Q: What is the starting design, and how does it sit? It is an 85-residue minibinder against a bacterial pyridoxamine 5'-phosphate oxidase N-terminal domain-containing protein.

Target: MGWLPAPVAELLDAALVADLTVVGRDGGPVTHPLIPLYDGERIYMTSSVLFSRKLEHIKRHPRVAVAITDPTALTHPLPGRATIQGTAAIVEDDPHSTWERVLPLWRAKEPVIDRFLGQRFALPLFFERAIIAITPLRCLYWADGDTSRAPSESRPEAAEAA

Starting binder: HKNYDIEMSLEKDGDDVIVSVIVRDEDGNEVLRLRIEKIGKRTTIEYRSEELVIEANGEREEDAVDVNVEEVMLRAYYDIMRLLR

A: Every structure and outcome here is a computational prediction, with no assay behind it. The binder's helix supplies most contacts, running from the target's Lys54 and Arg129 across Ile35 and Trp106 to Val112 and Phe116. The binder's strands cover target Phe51 and Phe126.

Q: Binder strand residues Ile6 and Leu34 touch target Gln119 and Phe126, respectively. Would I6Q/L34F be an upgrade?

A: No, a large predicted downgrade. The variant has no reliable placement on the target. Glutamine is more polar and phenylalanine bulkier, but neither change can be blamed alone.

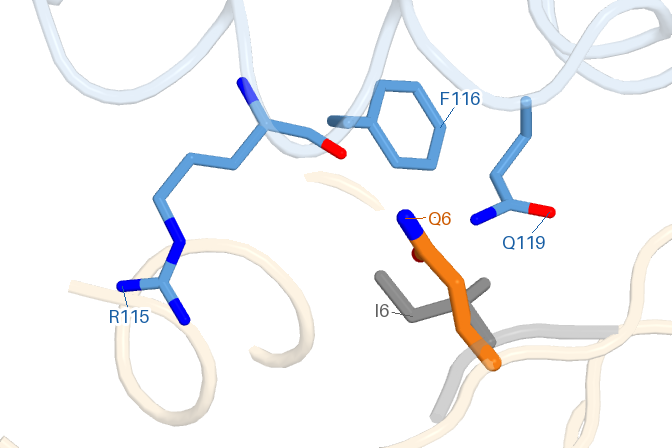
I6Q overlaid on the earlier pose, with the old side chain gray, the new one orange, and target Arg115, Phe116 and Gln119 blue. Each close-up shows one of several predicted models, with close polar atoms joined by dashes; some don't hold up in repeat predictions, and the text doesn't count them.

Q: On the binder's helix, Leu74 rests against target Val17, Pro33 and Ile35. How does L74I rate?

A: Most likely very harmful to predicted binding, with no dependable pose. Isoleucine is just as hydrophobic but branches next to the backbone, which may fit this helical site poorly.

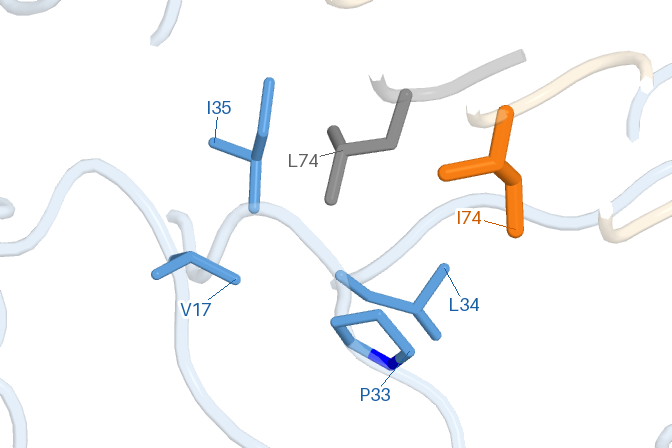
L74I beside target Val17, Pro33 and Ile35.

Q: The binder's helical Tyr78 contacts target Leu16 and Ile35 and hydrogen-bonds to the Leu16 backbone. Does Y78D disrupt association?

A: Yes, severely in the prediction, and no clear pose remains. A short, charged aspartate probably cannot replace a ring lying against nonpolar side chains.

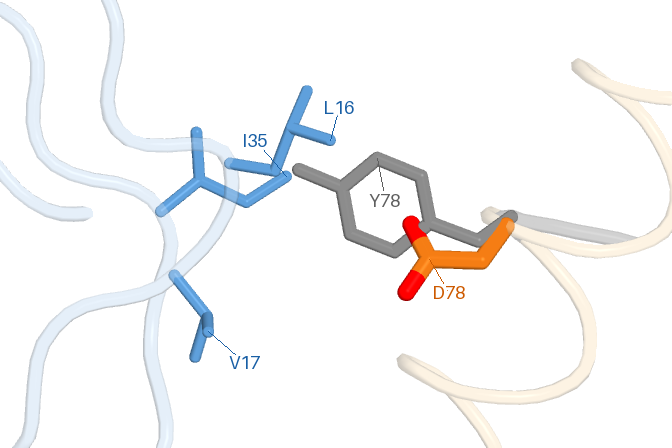
Y78D overlaid on the earlier pose near target Leu16, Val17 and Ile35.

Q: Binder loop residue Tyr4 has no steady contact, while helical Leu84 meets target Val112, Arg115 and Phe116, its backbone hydrogen-bonding to Arg115. Is binding up, down or flat after Y4I/L84P?

A: Predicted binding is far down, with no trustworthy pose. Proline plausibly distorts the helix end, though this step cannot separate the two changes.

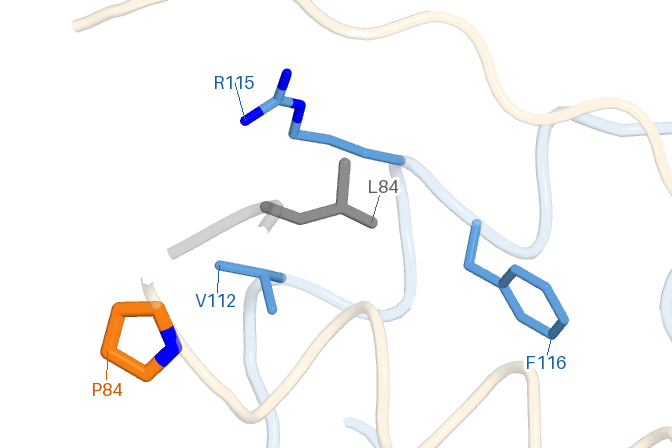
L84P overlaid on the earlier pose near target Val112, Arg115 and Phe116.

Q: Binder helix residue Tyr77 lies against target Ile35, Trp106 and Phe126, hydrogen-bonding to Trp106. Should Y77F/L84V, which also alters that same binder leucine, go into affinity maturation?

A: No; it seems to undermine modelled binding badly, leaving the placement uncertain. Phenylalanine lacks the hydrogen-bonding hydroxyl and valine has less reach than leucine, so either or both could be responsible.

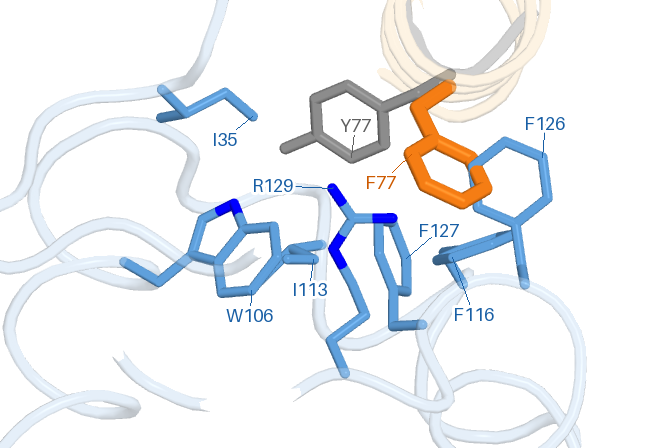
Y77F overlaid on the earlier pose near target Ile35, Trp106 and Phe126.

Q: The binder's terminal Arg85 forms a salt bridge with target Glu110 and touches Val112. Does R85Y strengthen the hold?

A: No, computed binding gets much weaker, and no convincing pose emerges. Tyrosine has no positive charge to pair with Glu110, which is the likely cost.

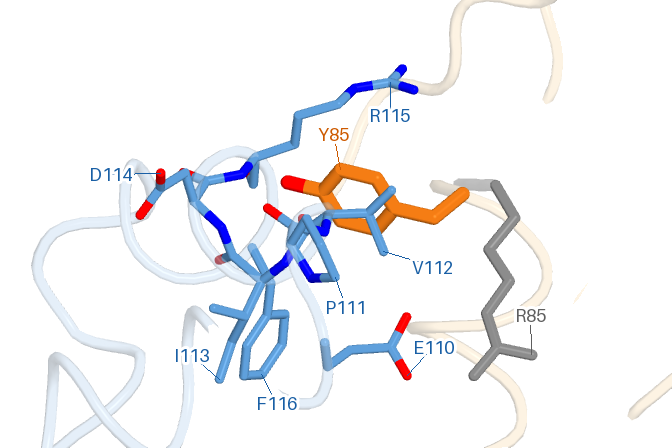
R85Y overlaid on the earlier pose near target Glu110 and Val112.

Q: Met73 in the binder's helix leans on target Phe126. Suppose M73L goes in. Is that an upgrade?

A: No, a predicted downgrade, so the start remains the best design so far. Leu73 still meets Phe126, and binder Met8 and Leu10 gain target Phe121, but binder Leu74 loses target Val17. Branched leucine may shift the fit where flexible methionine adapts.

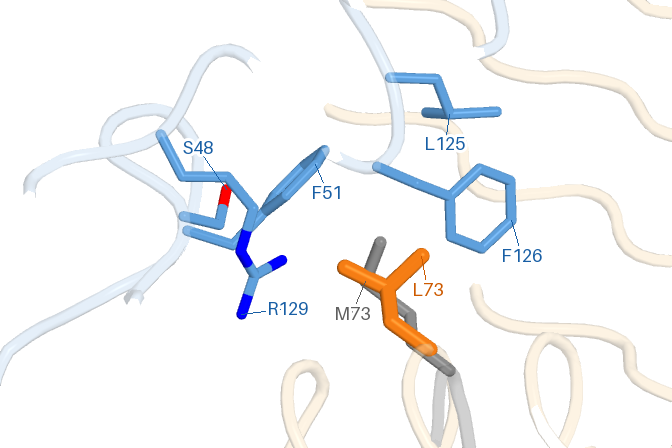
M73L among target Phe51, Leu125 and Phe126.

Q: Binder strand residue Met8 touches target Phe116, Ala122 and Phe126. The binder's helical Glu70 forms salt bridges with target Lys54 and Arg129 and hydrogen-bonds to the Ser48 backbone. How would you rate M8Y/E70Y?

A: Most likely very harmful to predicted binding; the variant cannot be placed with confidence. Losing the acid between two basic residues is a plausible cause, but either new ring might also crowd the interface.

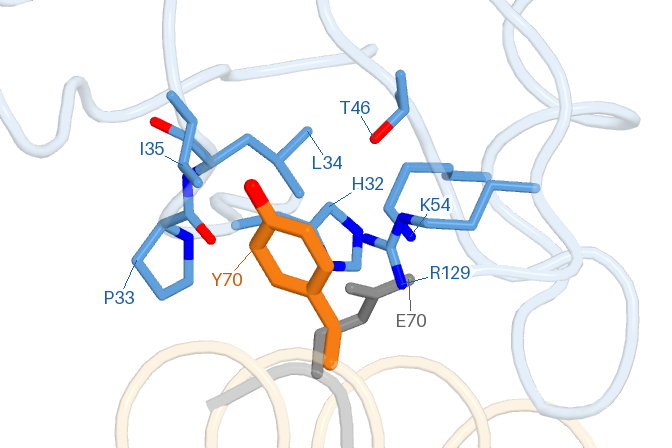
E70Y overlaid on the earlier pose near target Lys54 and Arg129.

Q: Binder strand residue Val19 touches target Phe51, and binder Tyr77 has its packing and its bond to target Trp106. Does V19Y/Y77M disrupt association?

A: Yes, modelled association is badly disrupted, without a reliable pose. Methionine gives up both ring and hydroxyl, while tyrosine may be too large at position 19. Their separate effects are unknown.

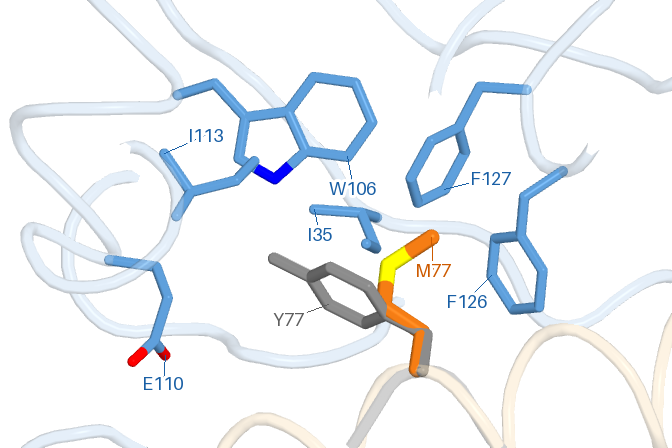
Y77M overlaid on the earlier pose near target Ile35, Trp106 and Phe126.

Q: Take binder Met8 again, against target Phe116, Ala122 and Phe126. Up, down or flat after M8I?

A: Predicted binding is up, making this the best design so far, and M8I carries forward. Ile8 keeps Phe116 and Ala122 and trades Phe126 for Phe121. Binder Asp66 gains a salt bridge to target Lys54 and a hydrogen bond to its backbone, and binder Val67 reaches target His32. Binder Lys12 loses its salt bridge to target Glu128. Isoleucine favors strands, so it may steady this one while still suiting the nonpolar patch.

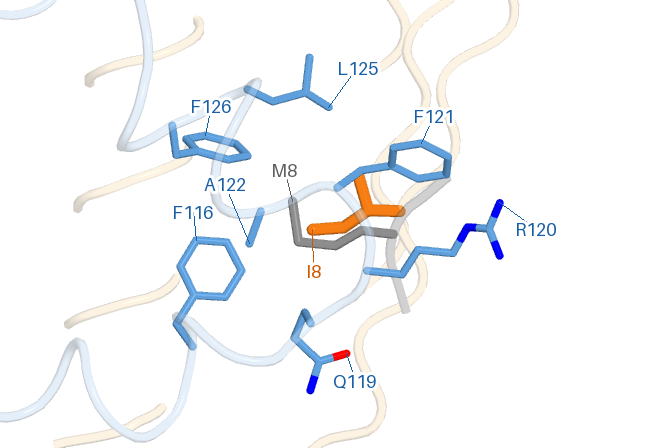
M8I among target Phe116, Phe121, Ala122 and Phe126.

Q: Binder Leu74 still rests on target Val17, Pro33 and Ile35. Should L74H go into affinity maturation?

A: Optional; predicted binding seems about the same, and the change is left out. His74 keeps only Val17. Binder Asp66 exchanges its bonds to target Lys54 for contact with Phe51, and binder Tyr78 loses its hydrogen bond to target Leu16. Histidine, like leucine, branches farther from the backbone than isoleucine, which may explain the tolerance, although L74I is judged without M8I.

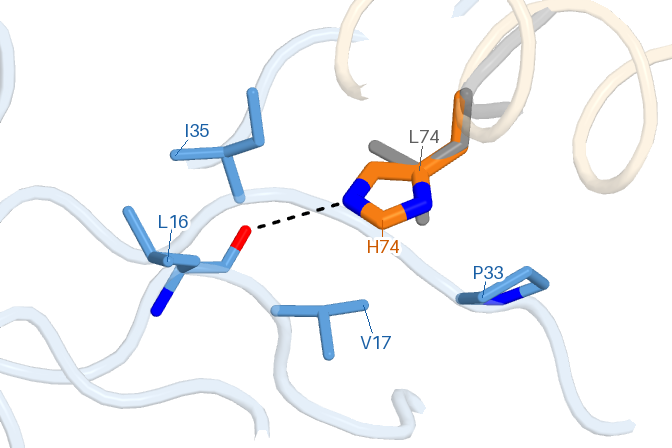
L74H beside target Leu16, Val17, Pro33 and Ile35.

Q: Neither Ser49 in a binder loop nor Arg60 in its helix contacts the target steadily. Does S49G/R60A strengthen the hold?

A: Yes, it greatly strengthens predicted binding, and both changes join M8I in the best design so far. Neither new residue makes steady contact. Elsewhere, binder Tyr4 gains a hydrogen bond from its backbone to target Gln119, binder Ile8 switches from target Phe121 and Ala122 to Phe126 and Phe127, and binder Val17 leaves target Leu50.

Direct contacts don't explain the gain. Glycine might ease a turn, or alanine might favor the helix and remove positive charge near a basic target surface, but this step isolates neither.

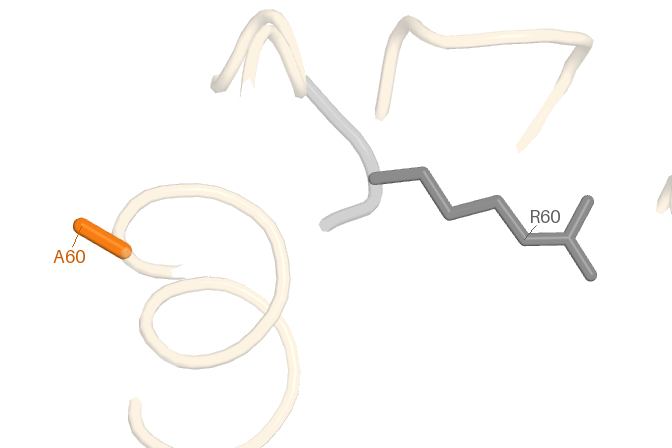
R60A, with the old binder overlaid on the new pose and no target residue close enough to draw.

Q: Binder strand residue Ser9 only grazes target Phe127. Would S9T be an upgrade?

A: No, more of a wash in the prediction, so serine stays. Thr9 makes no lasting contact, which suggests this position contributes little to the interface.

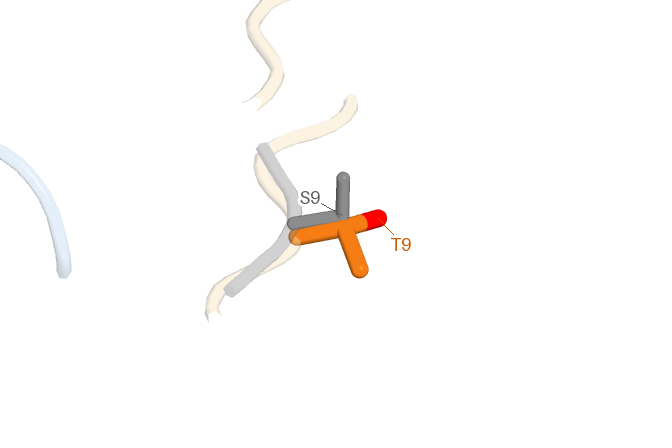
S9T, with no target residue close enough to draw.

Q: On the same binder strand, Asp5 forms a salt bridge with target Arg120. How does D5E rate?

A: Most likely neutral for predicted binding, and it is not kept. Glu5 loses the bridge and just brushes target Gln119, while binder Val17 gains target Phe51. That bridge may be dispensable, or the new contact may offset it.

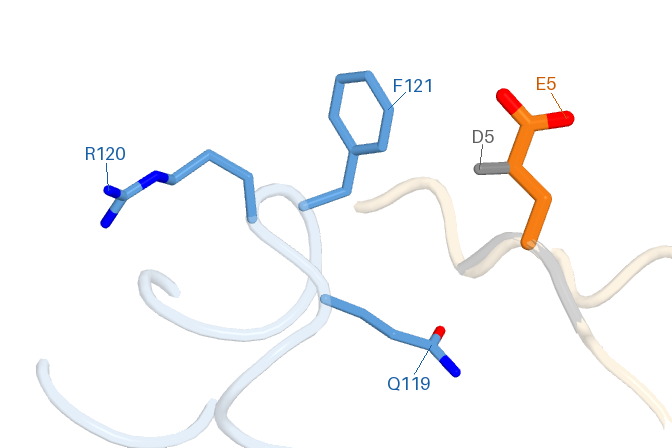
D5E near target Gln119, Arg120 and Phe121.

Q: In the binder's helix, Glu59 lies against target Arg25 and pairs with the charges of Arg25 and Arg53. Binder Met81 touches target Glu110, Val112, Ile113 and Phe116. Does E59D/M81I disrupt association?

A: No, modelled association is essentially unaffected, and neither change carries forward. Asp59 loses only the Arg25 salt bridge, and Ile81 only Ile113. Binder Tyr4, Asp66 and Arg85 also lose their links to target Gln119, Phe51 and Val112, respectively. Keeping an acid at one site and a hydrophobe at the other probably preserves enough.

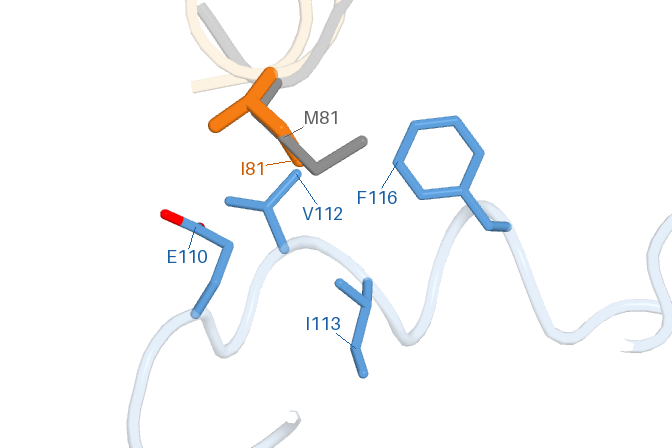
M81I among target Glu110, Val112, Ile113 and Phe116.

Q: Which design is best overall?

A: The one carrying M8I/S49G/R60A, which ranks far above the start in predicted binding and has a confidently modelled interface.

Its sequence: HKNYDIEISLEKDGDDVIVSVIVRDEDGNEVLRLRIEKIGKRTTIEYRGEELVIEANGEAEEDAVDVNVEEVMLRAYYDIMRLLR

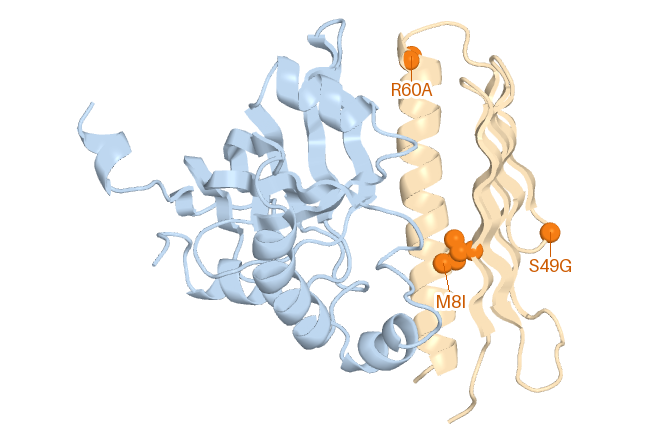
The final complex, with the target pale blue, the binder pale orange, and the M8I/S49G/R60A side chains as orange spheres.

Q: So what does this target want from a binder?

A: The predictions favor a helix with an acidic stretch followed by a hydrophobic one. Binder Glu59, Asp63, Asp66 and Glu70 meet the basic patch of target Arg25, Arg53, Lys54 and Arg129. Binder Leu74, Tyr77, Tyr78, Met81 and Leu84 cover the surface around target Ile35, Trp106 and Phe116, and binder Arg85 pairs with target Glu110.

They also favor nonpolar strand residues over target Phe51, Phe126 and Phe127, including isoleucine at binder position 8, along with flexible methionine at 73 and the Gly49/Ala60 pair. They disfavor isoleucine at 74, aspartate at 78, tyrosine at 85 and, less strongly, leucine at 73. Replacing binder Glu70, Tyr77 or Leu84 looks risky too, though that evidence comes only from paired changes.